# Editing a nanobody against a DUF7483 protein

The target is a DUF7483 domain-containing protein from a Gracilibacteria bacterium, and the sequence used here may be just one domain of it. The binder is a 114-residue nanobody.

Target sequence: MVAYTATANPNRRISHGMGVVPELIINKQRSVGSGWQTYSASLGRSAFLSLNSTVAVNTSFTNIWGISDPTTMDFGVDETNLLTNGATQISYLFATKANISKVGSYTGNG

Starting nanobody: QVQLQESGGGLVQAGGSLRLSCAASGSSIKNDLAGWYRQAPGKQREFVAISFYIILFYAGSVKGRFTISRDNAKNTVYLQMNSLEPEDTAVYYCNVDHDDELYWGQGTQVTVSA

Here is the predicted structure of the unmutated complex.
Amino acid sequence: MVAYTATANPNRRISHGMGVVPELIINKQRSVGSGWQTYSASLGRSAFLSLNSTVAVNTSFTNIWGISDPTTMDFGVDETNLLTNGATQISYLFATKANISKVGSYTGNG
Amino acid sequence: QVQLQESGGGLVQAGGSLRLSCAASGSSIKNDLAGWYRQAPGKQREFVAISFYIILFYAGSVKGRFTISRDNAKNTVYLQMNSLEPEDTAVYYCNVDHDDELYWGQGTQVTVSA
Repeated sequence: MVAYTATANPNRRISHGMGVVPELIINKQRSVGSGWQTYSASLGRSAFLSLNSTVAVNTSFTNIWGISDPTTMDFGVDETNLLTNGATQISYLFATKANISKVGSYTGNG
Repeated sequence: QVQLQESGGGLVQAGGSLRLSCAASGSSIKNDLAGWYRQAPGKQREFVAISFYIILFYAGSVKGRFTISRDNAKNTVYLQMNSLEPEDTAVYYCNVDHDDELYWGQGTQVTVSA
């Protein structure tokens, strides 16, 4: 799990501590009524899923997950087209390779 | 609030099967990101599987052998574990992200003997 605040940066890179390339990123915006936006390596950087009720693939925005693929150290987000400026984000990151999950006790109650 | 209780662990010989259950109470978890994690003695907790709407995703070491599933009528998440190996020995935990809070069960022990 990674937490960050959106800054309206169309090419934002977010650090993660996985040490492996994430293959699935499930992102939730807090304090705004938007759904879960999801990256899948099989769908690529120019598609996202909205996971609130009926799942829909959205391909309207090229490079919605950045101009470069996720790495062992970070992943990209086009904050201007995907996120609400100033909103807090929670991302859950997953990979098939062995990793230490960052899905810990960060509750966001603060 | 959500309370989670795992069950179904135990001692099994290599090649055997177990089915773990994660029963939730307090609120429905059908719309929640749910997962299974495990921790072997002296190791850090590691990802096993998640279920979220149509998304199922597995750690490579268990893919093809383990299956996560749900029964929303019973408010329960399952982990079917087949072809168990001694390396699967761990305490297995379930969790859910419900209303921006992460809830964990107390864990259930799985021991796989050679």

The site is a stretch of strands and adjoining loops. The strands present the target's hydrophobic L24, I26, W36, L51, V55, Y92 and F94, along with the charged E23 and K28. The loops contribute R30, N52, S53 and the segment from A95 to A98.

Every structure here is predicted and every binding outcome inferred from those predictions, with nothing measured. Numbering runs sequentially along each chain rather than following an antibody scheme. All edits are to the binder, and each step is made from, and compared with, the best design so far.

## Step 1: L33F and Y58L

Introduced together, L33F and Y58L are predicted to impair binding severely. L33, in CDR1, rests against the target's Y92, while Y58, in CDR2, only grazes target T96. The variant cannot be placed reliably on the target, so there are no new contacts to read. A phenyl ring may be too bulky at 33, but either edit could be responsible.

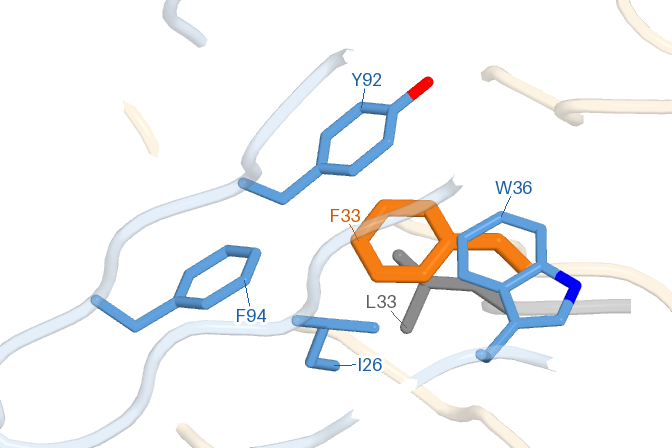
L33F near target I26, W36, Y92 and F94, with the old side chain gray, the new one orange and the target's residues blue. Here and below, any dashes link polar atoms that lie close in one sampled model; some don't hold up in repeat predictions, and the text doesn't count them.

## Step 2: Y53Q and F57S

With Y53Q and F57S, predicted affinity falls sharply. In CDR2, Y53 lies against target L51 and N52, and F57 spreads across target E23, L24, F94, A95 and T96. The variant has no dependable binding orientation. Serine could cover little of the surface under F57, which makes it a plausible culprit, though two rings are lost at once.

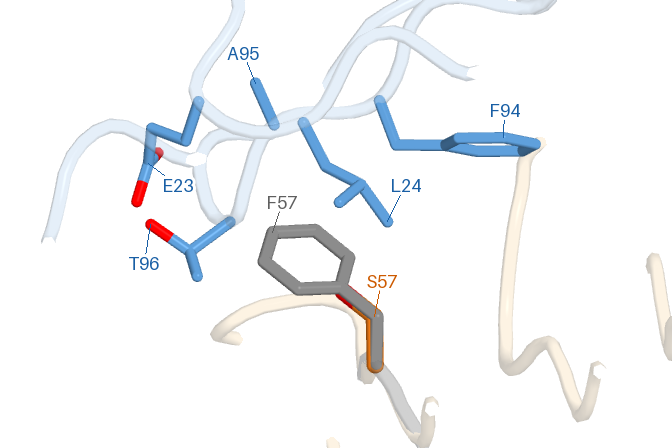
F57S with target E23, L24, F94, A95 and T96, the variant laid onto the earlier design's pose.

## Step 3: F52L and Y53V

The F52L and Y53V variant is predicted to bind the target better. Leucine at 52 reaches the same target residues as phenylalanine did, I26, W36 and L51, so this hydrophobic patch does not seem to need a ring. Valine at 53 gives up the tyrosine's packing and just brushes target L51 and V55.

Elsewhere, binder L33 now meets target W36, and binder D100 gains a backbone hydrogen bond to target R30. Smaller side chains may let the nanobody seat more snugly, although I cannot divide the credit between them. Both edits are carried forward.

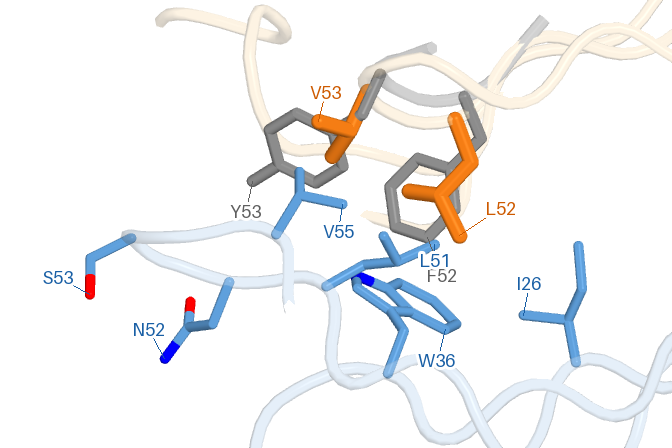
F52L and Y53V among target I26, W36, L51, N52, S53 and V55.

## Step 4: N31D and D32L

In silico, N31D with D32L lowers affinity relative to the best design so far. N31, in CDR1, makes a backbone hydrogen bond to target W36, whereas D31 only skims W36 and S53. Position 32 has no stable contact before or after.

Binder D100 and L102 pick up target I90 and Y92, respectively, but the D100 backbone bond to R30 goes, as does binder W104's contact with target V103. The edits may be reshaping CDR1 enough to disturb the rest of the interface.

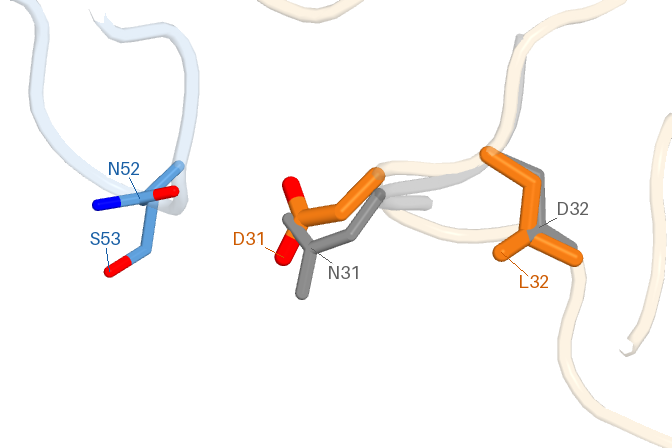
N31D and D32L, with target N52 and S53.

## Step 5: L33I and Y58K

L33I and Y58K are predicted to weaken binding greatly. L33 now bridges target W36 and Y92, and Y58 still has only its glancing contact with T96. No convincing complex forms. Isoleucine keeps the hydrophobicity but branches closer to the backbone, while lysine trades a ring for a charge, and either could upset the fit.

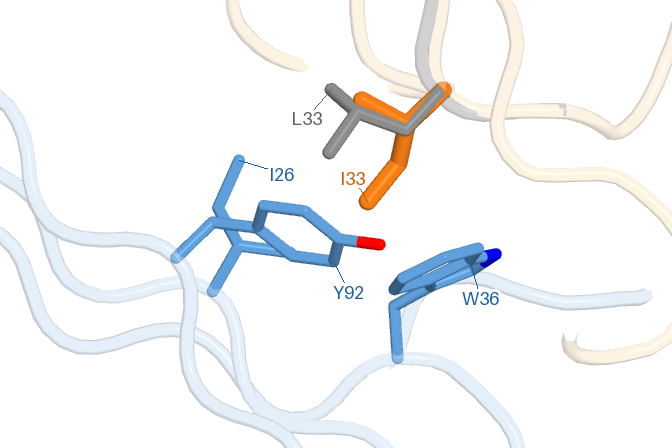
L33I with target I26, W36 and Y92, the variant laid onto the earlier design's pose.

## Step 6: L33S and F57N

For L33S with F57N, computed affinity is much worse. The model finds no trustworthy placement. Both edits put small polar groups where hydrophobic side chains covered the target, at W36 and Y92 for position 33 and around L24 and F94 for position 57. Losing that cover is the likely cost.

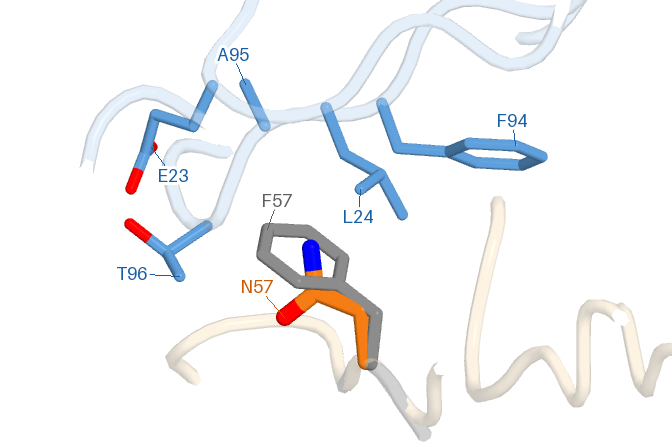
F57N with target E23, L24, F94, A95 and T96, the variant laid onto the earlier design's pose.

## Step 7: L33V and Y58R

The L33V and Y58R variant is expected to bind far worse. Again its position on the target is uncertain. Valine may be too short to span target W36 and Y92 as leucine does. But as in steps 1 and 5, Y58 changes too, and it could matter to the nanobody's own structure despite its faint contact with target T96.

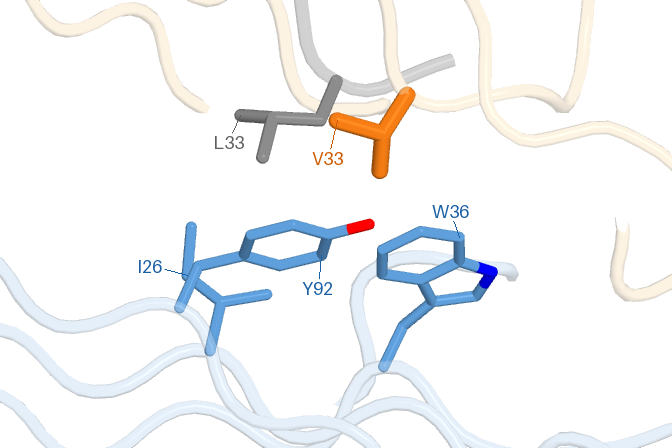
L33V near target I26, W36 and Y92.

## Step 8: Y58W and D97R

With Y58W and D97R, modelled affinity drops far below that of the best design so far. W58 grazes target T96 just as tyrosine did. In CDR3, D97 lies against target W36 and Y92 and hydrogen-bonds to Y92. Arginine keeps all of this and adds target I90, but brings its positive charge close to target R30, and binder D100 loses its salt bridge to K28. I suspect electrostatics, since this basic edge should prefer an acidic partner, though Y58W is not cleared.

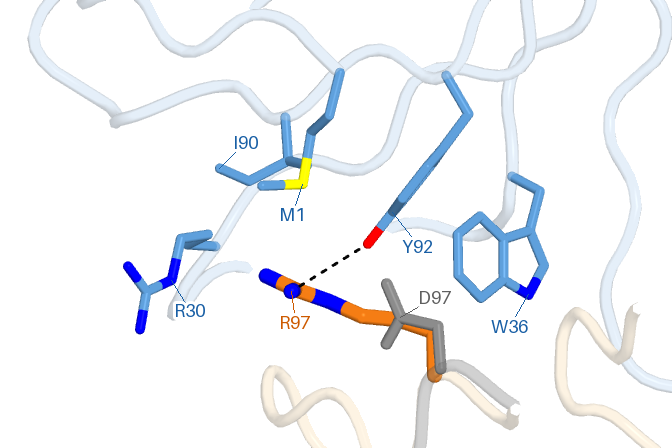
D97R among target M1, R30, W36, I90 and Y92.

## Step 9: L33I and V53T

Introducing L33I and V53T is expected to impair binding badly. T53 brushes target L51 and V55 much as valine did. I33 retains target W36 and Y92 and even adds I26, yet binder D97 comes away from W36 and D100 loses its backbone bond to R30. The differently branched side chain may gain its local contact at the expense of CDR3.

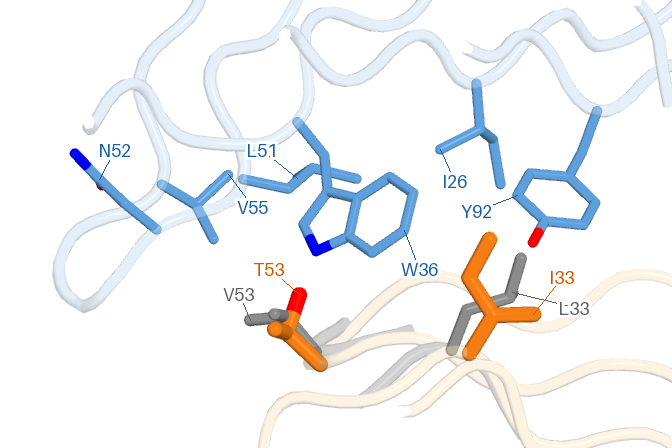
L33I and V53T with target I26, W36, L51, N52, V55 and Y92.

## Step 10: N31D and I54T

For N31D with I54T, predicted affinity holds about level. D31 again loses the backbone bond to target W36, and lightly touches W36, N52 and S53. In CDR2, threonine loosens the hold I54 had on target V55, but binder V53 settles against target T54 and V55, perhaps compensating. Since N31D is tolerated here, D32L becomes the likelier problem in step 4. Neither edit is kept.

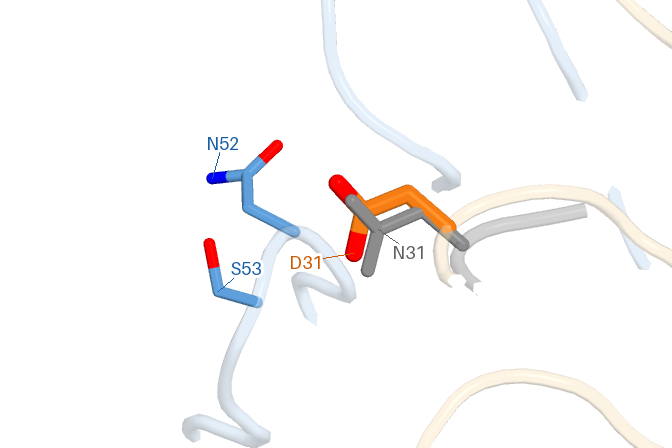
N31D beside target N52 and S53.

## Step 11: L33K and L52V

The L33K and L52V variant is predicted to bind much more weakly. No reliable complex emerges. The original leucines both contact target W36, with Y92 beside position 33 and I26 and L51 beside 52. Lysine would bring a charge into this hydrophobic cluster and valine would shorten the reach into it, so both are suspect.

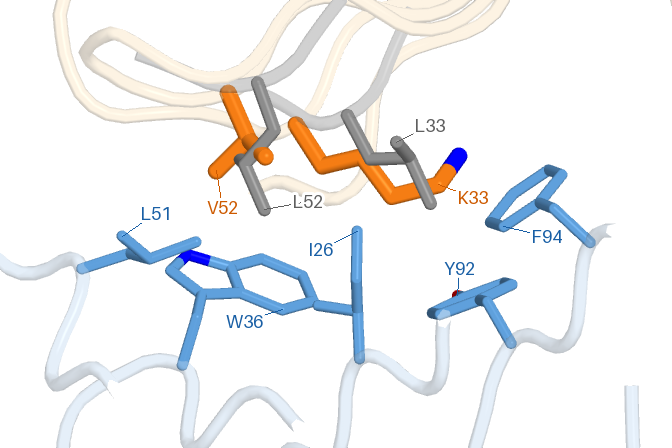
L52V and L33K with target I26, W36, L51, Y92 and F94.

## Step 12: D97G and L102P

In silico, D97G with L102P reduces affinity. Glycine gives up D97's packing against target W36 and Y92 and its hydrogen bond to Y92, while proline loses L102's light touch on Y92. Binder L33 also leaves W36, D100 loses its backbone bond to R30, and W104 leaves target V103. Both substitutions alter backbone preferences, so CDR3 may be changing shape as well as losing side-chain contacts.

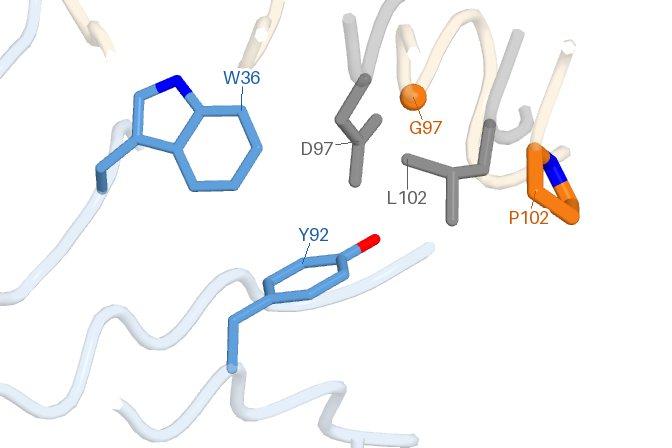
D97G and L102P with target W36 and Y92.

## Step 13: L33I and L52F

L33I and L52F together are predicted to cause a large loss of binding. The restored F52 meets target I26, W36 and L51, as leucine does. I33 repeats the pattern of step 9, adding I26 to W36 and Y92 while binder D97 loses W36 and D100 loses its backbone bond to R30. The same changes with a different partner edit point toward isoleucine, without isolating it.

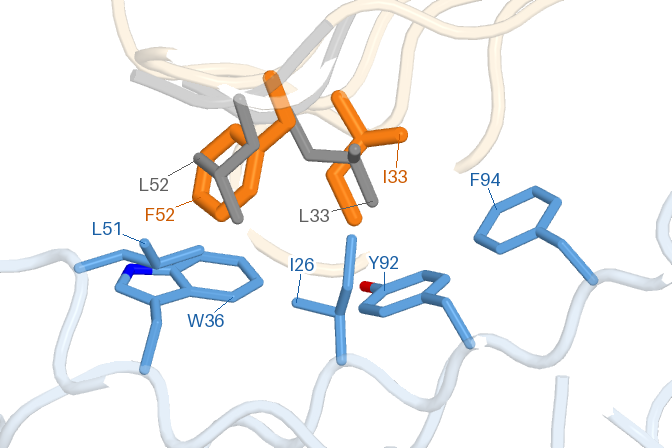
L33I and L52F with target I26, W36, L51, Y92 and F94.

## Step 14: N31F and A59L

With N31F and A59L, computed affinity improves. F31 keeps the backbone bond to target W36 and lays its ring against S53. In CDR2, A59 had only grazed target T96, and the longer leucine reaches A98.

The D100 backbone bond to R30 and the W104 contact with target V103 both disappear, so their loss cannot alone explain the earlier declines. Extra packing at the margins of the site may outweigh them, though either edit could supply the gain. Both are carried forward.

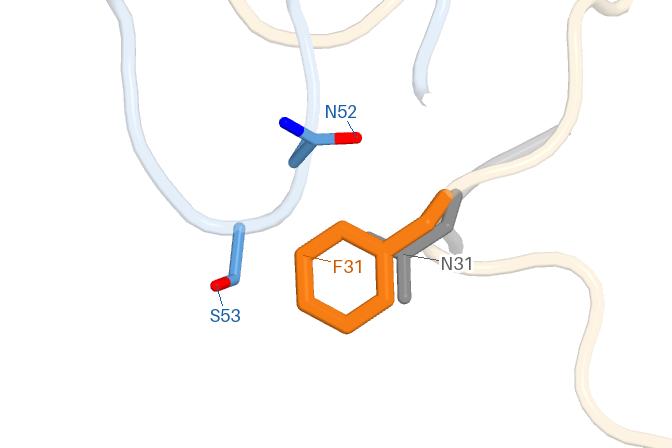
N31F beside target N52 and S53.

## Step 15: F31S and F57L

The F31S and F57L variant is expected to bind far less well. S31 keeps the backbone bond to target W36 but loses S53. L57 holds target L24 and F94, but exchanges E23, A95 and T96 for target I100 and K102 as the whole nanobody shifts.

Binder L59 leaves A98, G60 loses its backbone-to-backbone bond with target T96, and D100 loses its salt bridge to K28. New salt bridges from D97 and D100 to target R30, and a contact from L102 to target M1, do not appear to compensate. The F57 ring may be what keeps this side aligned.

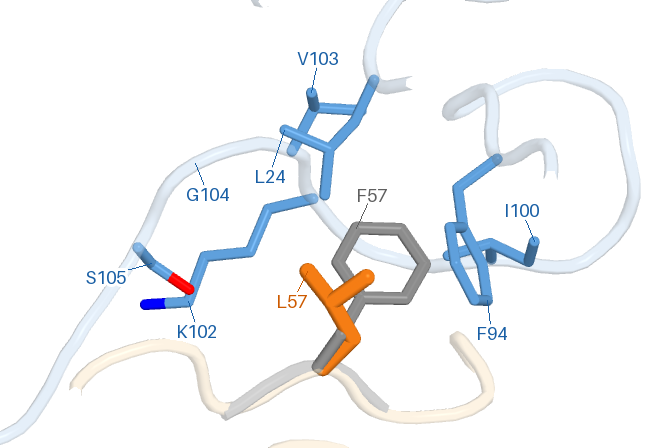
F57L with target L24, F94, I100 and K102, the old binder laid onto the new pose.

## Step 16: F57L and D99N

With F57L and D99N, modelled affinity falls well short of the best design so far. The variant has no credible docked position. D99, in CDR3, had only a marginal contact with target K28, though its charge could still help. F57L removes the ring spanning target L24, F94 and their neighbours, and its recurrence makes it my stronger suspect.

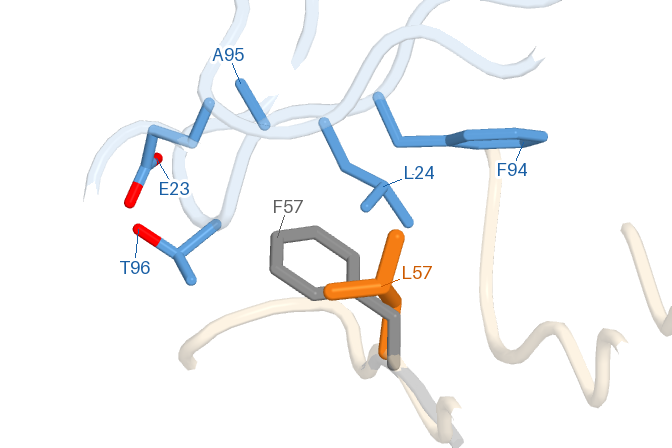
F57L with target E23, L24, F94, A95 and T96, the variant laid onto the earlier design's pose.

## The final design

The best design overall comes from step 14 and carries N31F, F52L, Y53V and A59L. It is predicted to bind far better than the starting nanobody, with moderate confidence in the modelled interface.

Final sequence: QVQLQESGGGLVQAGGSLRLSCAASGSSIKFDLAGWYRQAPGKQREFVAISLVIILFYLGSVKGRFTISRDNAKNTVYLQMNSLEPEDTAVYYCNVDHDDELYWGQGTQVTVSA

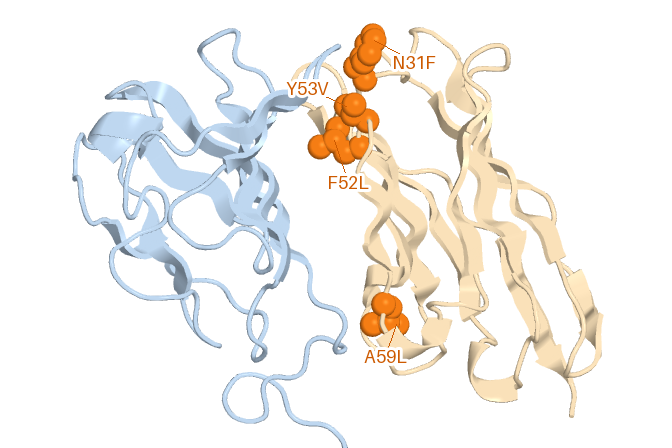
The whole final complex, with the target pale blue, the binder pale orange and side chains that differ from the start as orange spheres.

## What this target wants from a binder

The predictions favor a hydrophobic core of well-matched shapes. Binder L33 belongs against target W36 and Y92, L52 against I26, W36 and L51, and F57 across L24, F94 and the loop beyond. Binder F47, I50, I54 and I55 extend the hydrophobic cover, and G60 ties the backbone to target T96. Around this core, the favored design has a small valine at 53 and larger hydrophobic side chains at 31 and 59, reaching target S53 and A98.

Facing target K28 and R30, the models favor acidic residues. In the final complex, binder D97 and D100 both form salt bridges with K28, and D97 also hydrogen-bonds to Y92.

The predictions argue against a positive charge at 97, against glycine and proline together at 97 and 102, and against replacing L33 or F57, even with the similar hydrophobic residues tried. Y58 is also safer left alone, although its contacts do not explain why. Because every edit came in a pair, these preferences for individual positions remain inferences.